Engineer: The target is photosystem I assembly protein Ycf3 from Synechococcus sp.: MPRSNRNDNFIDKSFTVMADLIVKLLPINARAKEAYVYYRDGLSAQNDGDYAEALENYEESLKLEENAIDRGETLKNIAIIYMSNGEEERALETYQKALDENPKQPSCLKNMGLIYEKRGRTAEEEGRRDDADGWFDQAANVWTQAVRLNPGGYLDIENWLKSTGRSNVDVYF

The starting design is a 73-residue minibinder: SELIAYYEQQQINYEAAIAALESLKRKVKEASDAGEDSDKELKKLEDALDILADLIQMKKNKVDAIEAEIKSQ

Co-folded model of the target and the binder:
């Protein structure tokens, strides 16, 4: 298991050291540096599976971070934690907040689609075909957007869209 | 199952590292455009960004190796 193969952490630790050096050298104000430190600590805790600590740090980072792209990334990571914890509605709300800050985040759209597709399969297994089709249509909507933002990066999703007859779904809200 | 979960976590980590690099590149460019750093200081920052890019490539290589192992099962 991971503890006996901790050599993989060398790359992550080296990345953190170099990123910290860049932030130290950047002529940015103390608030922006503090937002980065909280974000970095949140990411480290998330990578360690310490989700409560990760969320605390990400929330502190959001209080200080003013850049919408960076705020969007932090919100995406928060949503991933909620999704990992099975808190699906909270995850969907937070993915949407991330997209409100930065609409060019295909990973948010991909992950929302995973939630919708799972709901569709559950409804299908329970014999609720109309509900299943509704969920599959919602998955297709967000997944089509993800594919458009990152063409060729989601081949399994493209295959799903073709196999379910949804490859020509218009993106409407 | 444990290998797939580990792969998914490593993919999340890799994507987060890319986002961090893009954020830092943006901040360095903004500082350069504002004329806030000397050419010497800007060179140091760009060299550090190149090191981050190399580390990201190493992360990608590891994630790809894990994916290949999953496919072999």
């Amino acid at each position: 298991m991971p503890r006996s193969n901790r050599n993989d952490n060398f790359i992550d630790k080296s990345f953190t050291v170099m990123a910290d050096l860049i932030v130290k050298l950047l002529p940015i104000n103390a608030r922006a540096k503090e937002a980065y430190v909280y974000y970095r600590d949140g990411l480290s805790a998330q990578n360690d599976g310490d989700y409560a600590e990760a969320l605390e740090n990400y929330e502190e980072s959001l209080k200080l971070e003013e850049n919408a792209i960076d705020r969007g990334e932090t919100l995406k990571n928060i949503a991933i934690i909620y999704m990992s914890n099975g808190e699906e509605e909270r995850a969907l709300e937070t993915y949407q907040k991330a997209l409100d800050e930065n609409p060019k985040q295909p990973s948010c759209l991909k992950n929302m689609g995973l939630i919708y597709e799972k709901r569709g399969r559950t409804a299908e297994e329970e014999g609720r075909r109309d509900d299943a089709d509704g969920w599959f249509d919602q998955a297709a909507n967000v997944w089509t957007q993800a594919v458009r933002l990152n063409p060729g990066g989601y081949l399994d999703i493209e295959n799903w869209l073709k196999s379910t007859g949804r490859s020509n779904v218009d993106v409407y809200f | 199952s444990e290998l797939i979960a580990y792969y998914e976590q490593q993919q999340i980590n890799y994507e987060a590292a890319i986002a961090a690099l893009e954020s830092l590149k943006r901040k360095v460019k903004e500082a350069s455009d504002a004329g806030e750093d000397s050419d010497k200081e800007l060179k140091k920052l760009e060299d550090a960004l190149d090191i981050l890019a190399d580390l990201i490539q190493m992360k990608k290589n590891k994630v790809d190796a894990i994916e290949a192992e999953i496919k072999s099962q």

Where do they meet?

Analyst: Every structure and binding outcome here comes from prediction, not measurement. Two binder helices cover a hydrophobic stretch of the target that includes Ile11, Phe15, Met18 and Ile22. The first helix also reaches a polar patch around target Asp70, Lys76 and Asn77.

Engineer: If A16N is made, does binding suffer?

Analyst: No, predicted binding improves. Binder Ala16, in the first helix, rests against target Leu43. Asparagine keeps that contact and adds hydrogen bonds to target Lys76 and Asn77, so its amide probably reaches polar partners that a methyl group cannot use. This variant becomes the parent sequence, the one the next round builds on and is compared with.

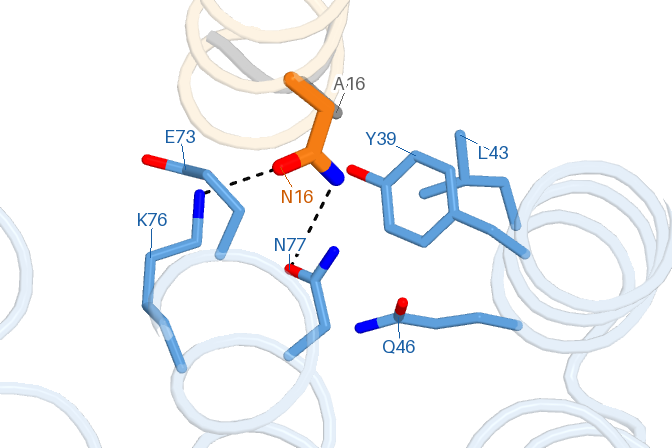
A16N, with the old side chain gray, the new one orange, and target residues including Leu43, Lys76 and Asn77 blue. These views use one predicted model apiece and draw its polar contacts as dashes; some don't hold up in repeat predictions, and the text doesn't count them.

Engineer: Does L24I leave binding unchanged?

Analyst: No, predicted binding falls sharply. Binder Leu24, in the first helix, sits against target Ala19 and Ile22, while the isoleucine variant cannot be placed reliably on the target. Both side chains are hydrophobic, so shape may be responsible: isoleucine branches next to the backbone and could fit poorly here. Leucine stays.

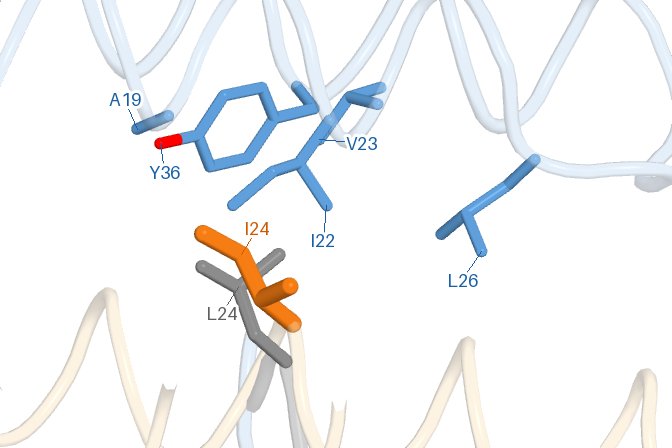
L24I beside target Ala19, Ile22 and Val23.

Engineer: Tell me if L55F compromises binding.

Analyst: No, modelled binding is about the same. In the second helix, binder Leu55 touches target Ser14 and Phe15, while phenylalanine keeps only Ser14. The binder shifts, and its Asn16 loses both hydrogen bonds as its Gln10 and Asn13 find contacts with target Asp8. These changes may offset each other, and the parent sequence stands.

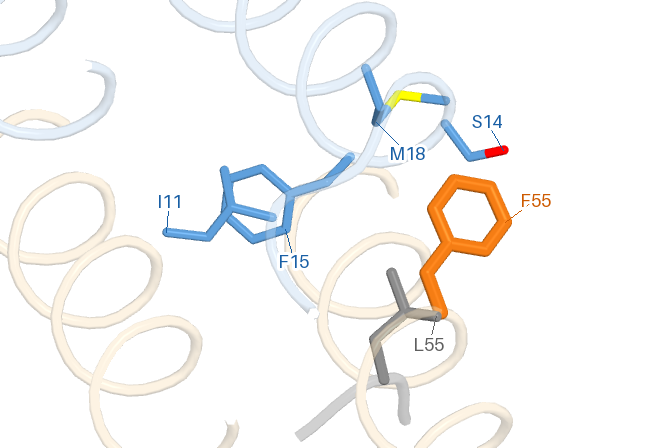
L55F near target Ser14, Phe15 and Met18.

Engineer: Is L24W+K59Q likely to harm binding?

Analyst: No, it is predicted to be roughly neutral. Binder Trp24 keeps leucine's contacts and extends to target Val23, Leu26 and Tyr36. In the second helix, Gln59 still touches target Ile11 but loses lysine's contact with Phe15 and salt bridge to Asp12. Position 24 apparently has room for a large ring, though a gain from one substitution could hide a loss from the other. Neither is kept.

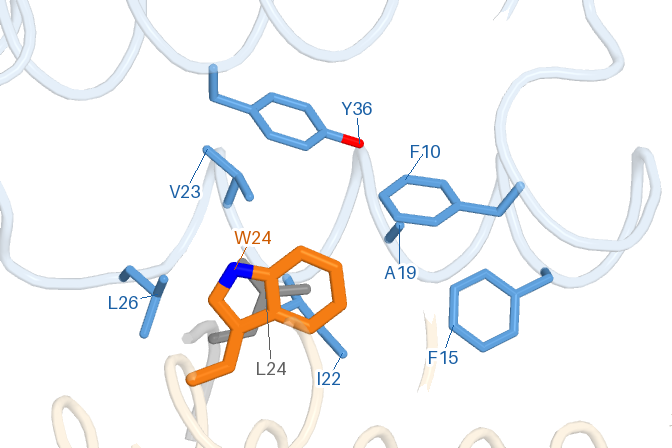
L24W among target Ala19, Ile22, Val23, Leu26 and Tyr36.

Engineer: If A17M+A48L is made, does binding suffer?

Analyst: No, binding is expected to improve. In the first helix, binder Ala17 touches only target Phe15, whereas methionine also reaches Ile11 and Asp12. In the second, Leu48 adds target Leu21 to alanine's contact with Ile22. Binder Glu15 also gains a salt bridge to target Lys110. Longer nonpolar side chains plausibly fill space the alanines leave open, but neither substitution can be credited alone. Both enter the parent sequence.

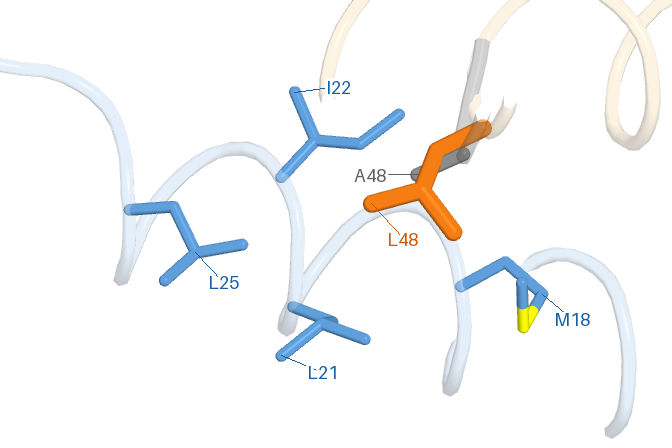
A48L beside target Leu21, Ile22 and Leu25.

Engineer: Does L24E leave binding unchanged?

Analyst: No, computed binding drops steeply. Leucine's fit against target Ala19 and Ile22 gives way to a complex with no dependable arrangement. Burying a charged carboxylate among nonpolar side chains is probably too costly, and the substitution is dropped.

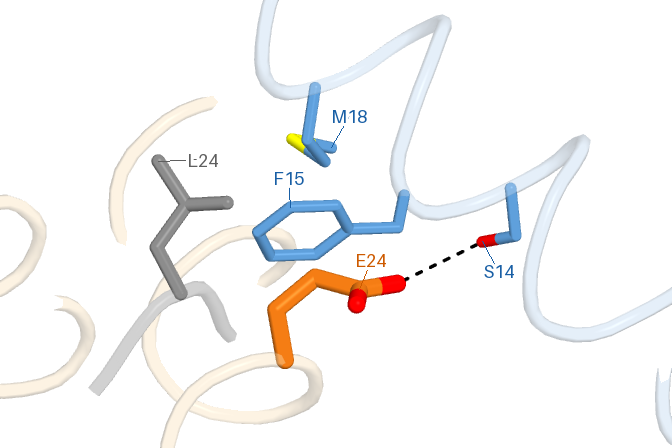
L24E, with the parent binder overlaid on the variant's pose, and target Ser14, Phe15 and Met18.

Engineer: Tell me if K62F compromises binding.

Analyst: It doesn't; it slightly strengthens predicted binding. Binder Lys62, in the second helix, lies against target Asp8 and forms a salt bridge with it. Phenylalanine keeps the contact without the charge pairing. That bridge seems dispensable, though the contacts don't explain the gain. Phe62 is carried forward.

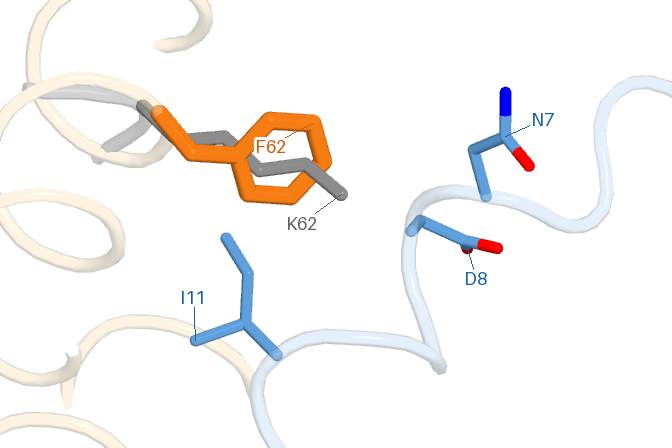
K62F near target Asn7, Asp8 and Ile11.

Engineer: Is K27L likely to be harmful?

Analyst: Yes, binding is predicted to weaken. Binder Lys27, in the first helix, both leans on target Leu26 and pairs with Asp70. Leucine touches target Leu26 and Ile28 but cannot form a salt bridge, and the extra packing apparently fails to compensate. Lysine stays.

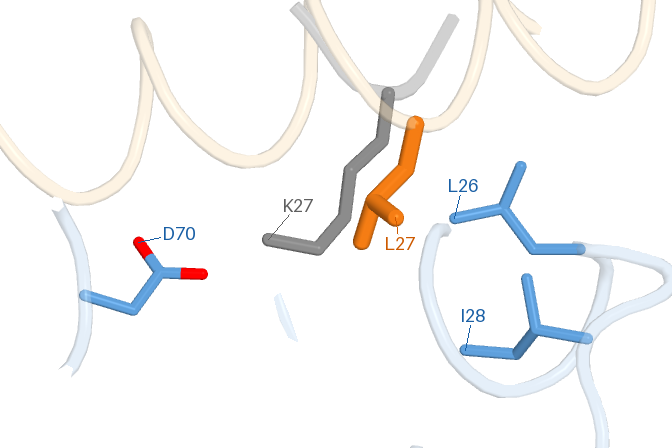
K27L with target Leu26, Ile28 and Asp70.

Engineer: If R26W is made, does binding suffer?

Analyst: Yes, modelled binding suffers badly. Binder Arg26, in the first helix, hydrogen-bonds to target Asn67, lies against Ile69 and forms a salt bridge with Asp70. Tryptophan touches the first two but makes neither polar bond. Together with the previous round, this suggests that positive charge near target Asp70 matters. Arginine stays.

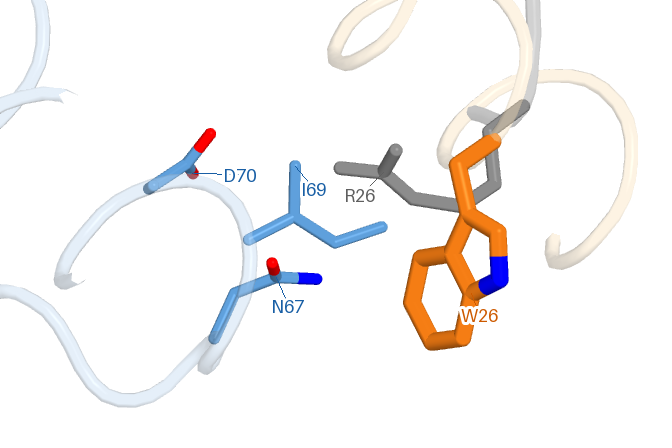
R26W with target Asn67, Ile69 and Asp70.

Engineer: Does M17Y leave binding unchanged?

Analyst: No, predicted binding dips slightly. Like methionine in the parent sequence, binder Tyr17 contacts target Asp12 and Phe15, and it adds a hydrogen bond to Asp12. However, binder Asn13 loses its bond to target Asn47, and binder Glu15 its bridge to target Lys110. The rigid ring may be harder to accommodate than flexible methionine, which is retained.

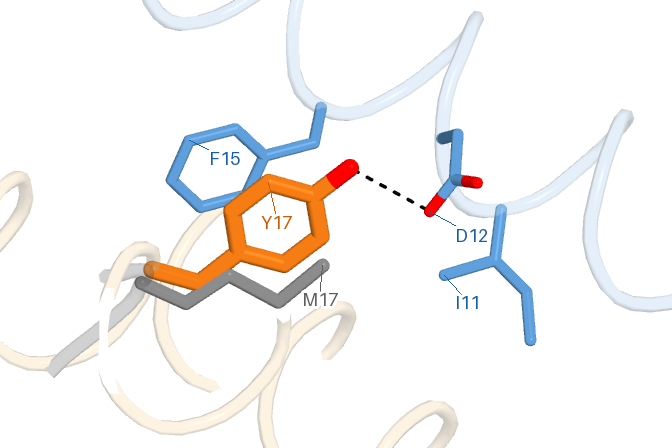
M17Y beside target Ile11, Asp12 and Phe15.

Engineer: Tell me if A31K compromises binding.

Analyst: Yes, computed binding is weaker. Binder Ala31, late in the first helix, rests on Pro27 in a target loop. Lysine keeps that contact and hydrogen-bonds to the proline's backbone, but binder Glu36 loses touch with the proline, and binder Arg26 loses its bond to target Asn67. Crowding by the longer side chain is one possible cause. Alanine stays.

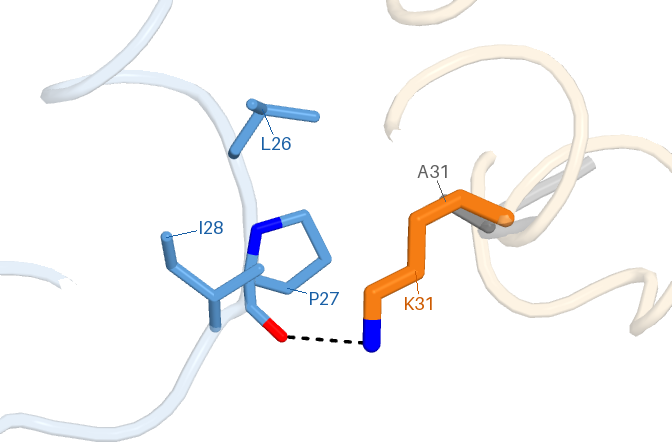
A31K beside target Leu26, Pro27 and Ile28.

Engineer: Is Q9K likely to harm binding?

Analyst: No, the prediction is about neutral. Binder Gln9, in the first helix, only grazes target Gln46 and Asn47. Lysine settles against Asn47 and hydrogen-bonds to its backbone, while elsewhere binder Arg26 and Lys44 lose contacts. A bond at this probably exposed edge may be worth little, since water competes for it. The parent sequence stands.

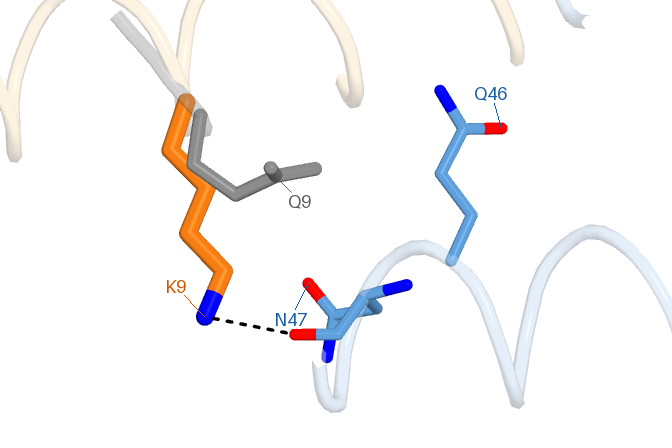
Q9K near target Gln46 and Asn47.

Engineer: If S23H is made, does binding suffer?

Analyst: Yes, binding is expected to suffer greatly. Binder Ser23, in the first helix, hydrogen-bonds to target Asp70. Histidine does too, and also presses against target Tyr36 and Tyr39. Yet binder Ile12, Asn13 and Glu15 lose their respective links to target Ile80, Asn47 and Lys110. The larger ring may disturb how the helix sits, and serine is kept.

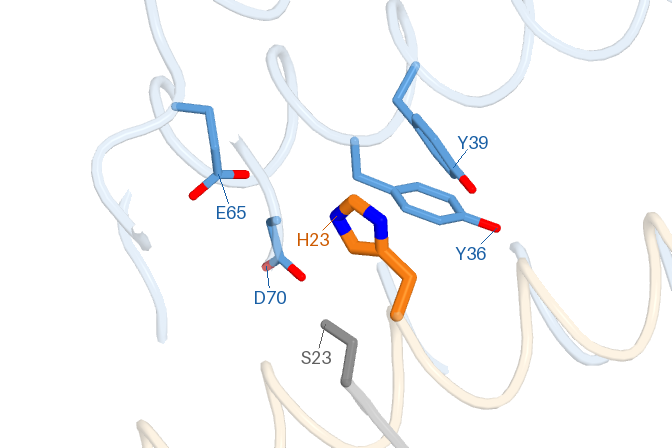
S23H among target Tyr36, Tyr39 and Asp70.

Engineer: Does I51L leave binding unchanged?

Analyst: Yes, predicted binding is essentially unchanged. Either side chain at this second-helix position meets target Met18, so branching appears to matter less here than at binder position 24. The parent sequence keeps isoleucine.

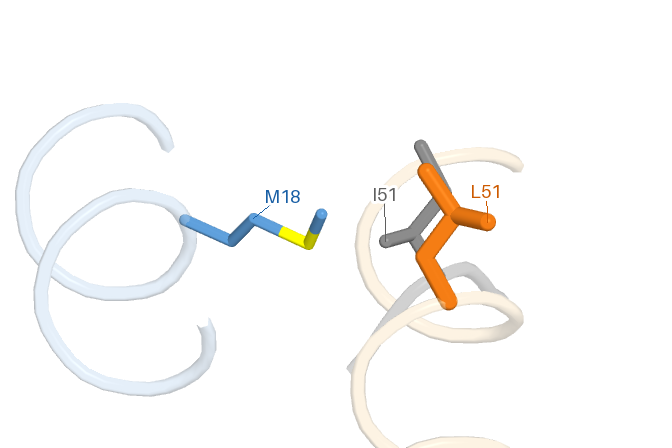
I51L beside target Met18.

Engineer: Tell me if A20T+L21R compromises binding.

Analyst: No, modelled binding holds about steady. In the first helix, binder Thr20 lies against target Phe15 as alanine does, and Arg21, like leucine, merely brushes it. Those similar local contacts may explain the result, although some polar bonds rearrange elsewhere. Neither substitution is kept.

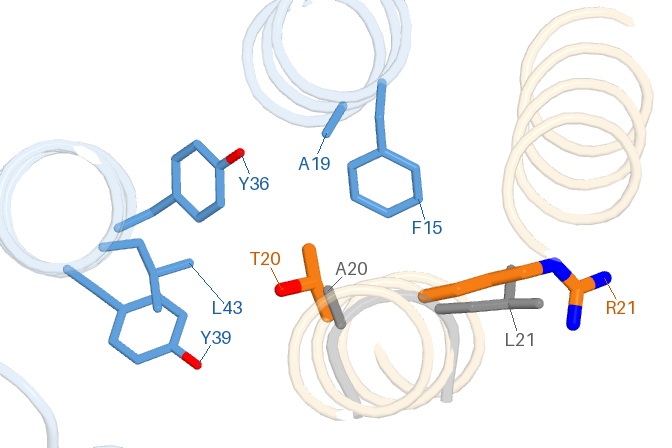
A20T+L21R with target Phe15, Ala19, Tyr36 and Tyr39.

Engineer: Which variant ranks best overall?

Analyst: The one carrying A16N+A17M+A48L+K62F ranks far above the start in predicted binding, with a confidently modelled interface. Its sequence is: SELIAYYEQQQINYENMIAALESLKRKVKEASDAGEDSDKELKKLEDLLDILADLIQMKKNFVDAIEAEIKSQ

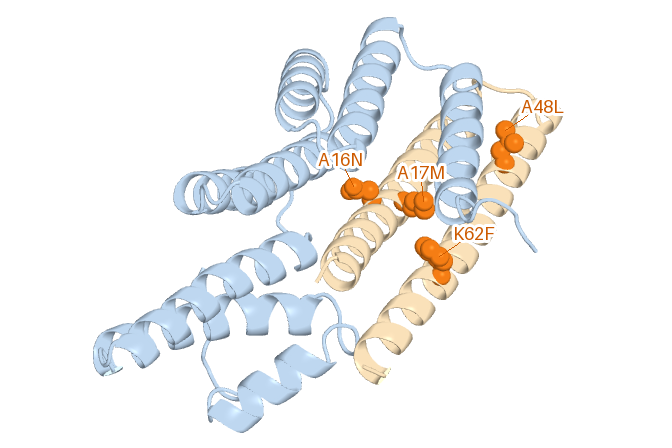
The whole final complex, with the target pale blue, the binder pale orange, and side chains that differ from the start as orange spheres.

Engineer: What does this target want from a binder?

Analyst: The predictions favor nonpolar cover for the target helix from Ile11 to Leu25, supplied by binder residues including Leu24, Leu45, Leu52 and Leu55, with Met17 and Leu48 favored as a pair. Binder position 24 appears to need a hydrophobic side chain that doesn't branch next to the backbone. Position 51 accepts leucine or isoleucine, and position 62 slightly prefers phenylalanine to lysine.

On the polar side, they favor binder Asn16 reaching target Lys76 and Asn77, and a small Ser23 with positively charged Arg26 and Lys27 around target Asp70. On the binder, they argue against isoleucine or glutamate at 24, hydrophobic replacements at 26 or 27, larger side chains at 23 or 31 and, mildly, tyrosine at 17. An added local contact is not enough, because the rest of the interface has to accommodate it.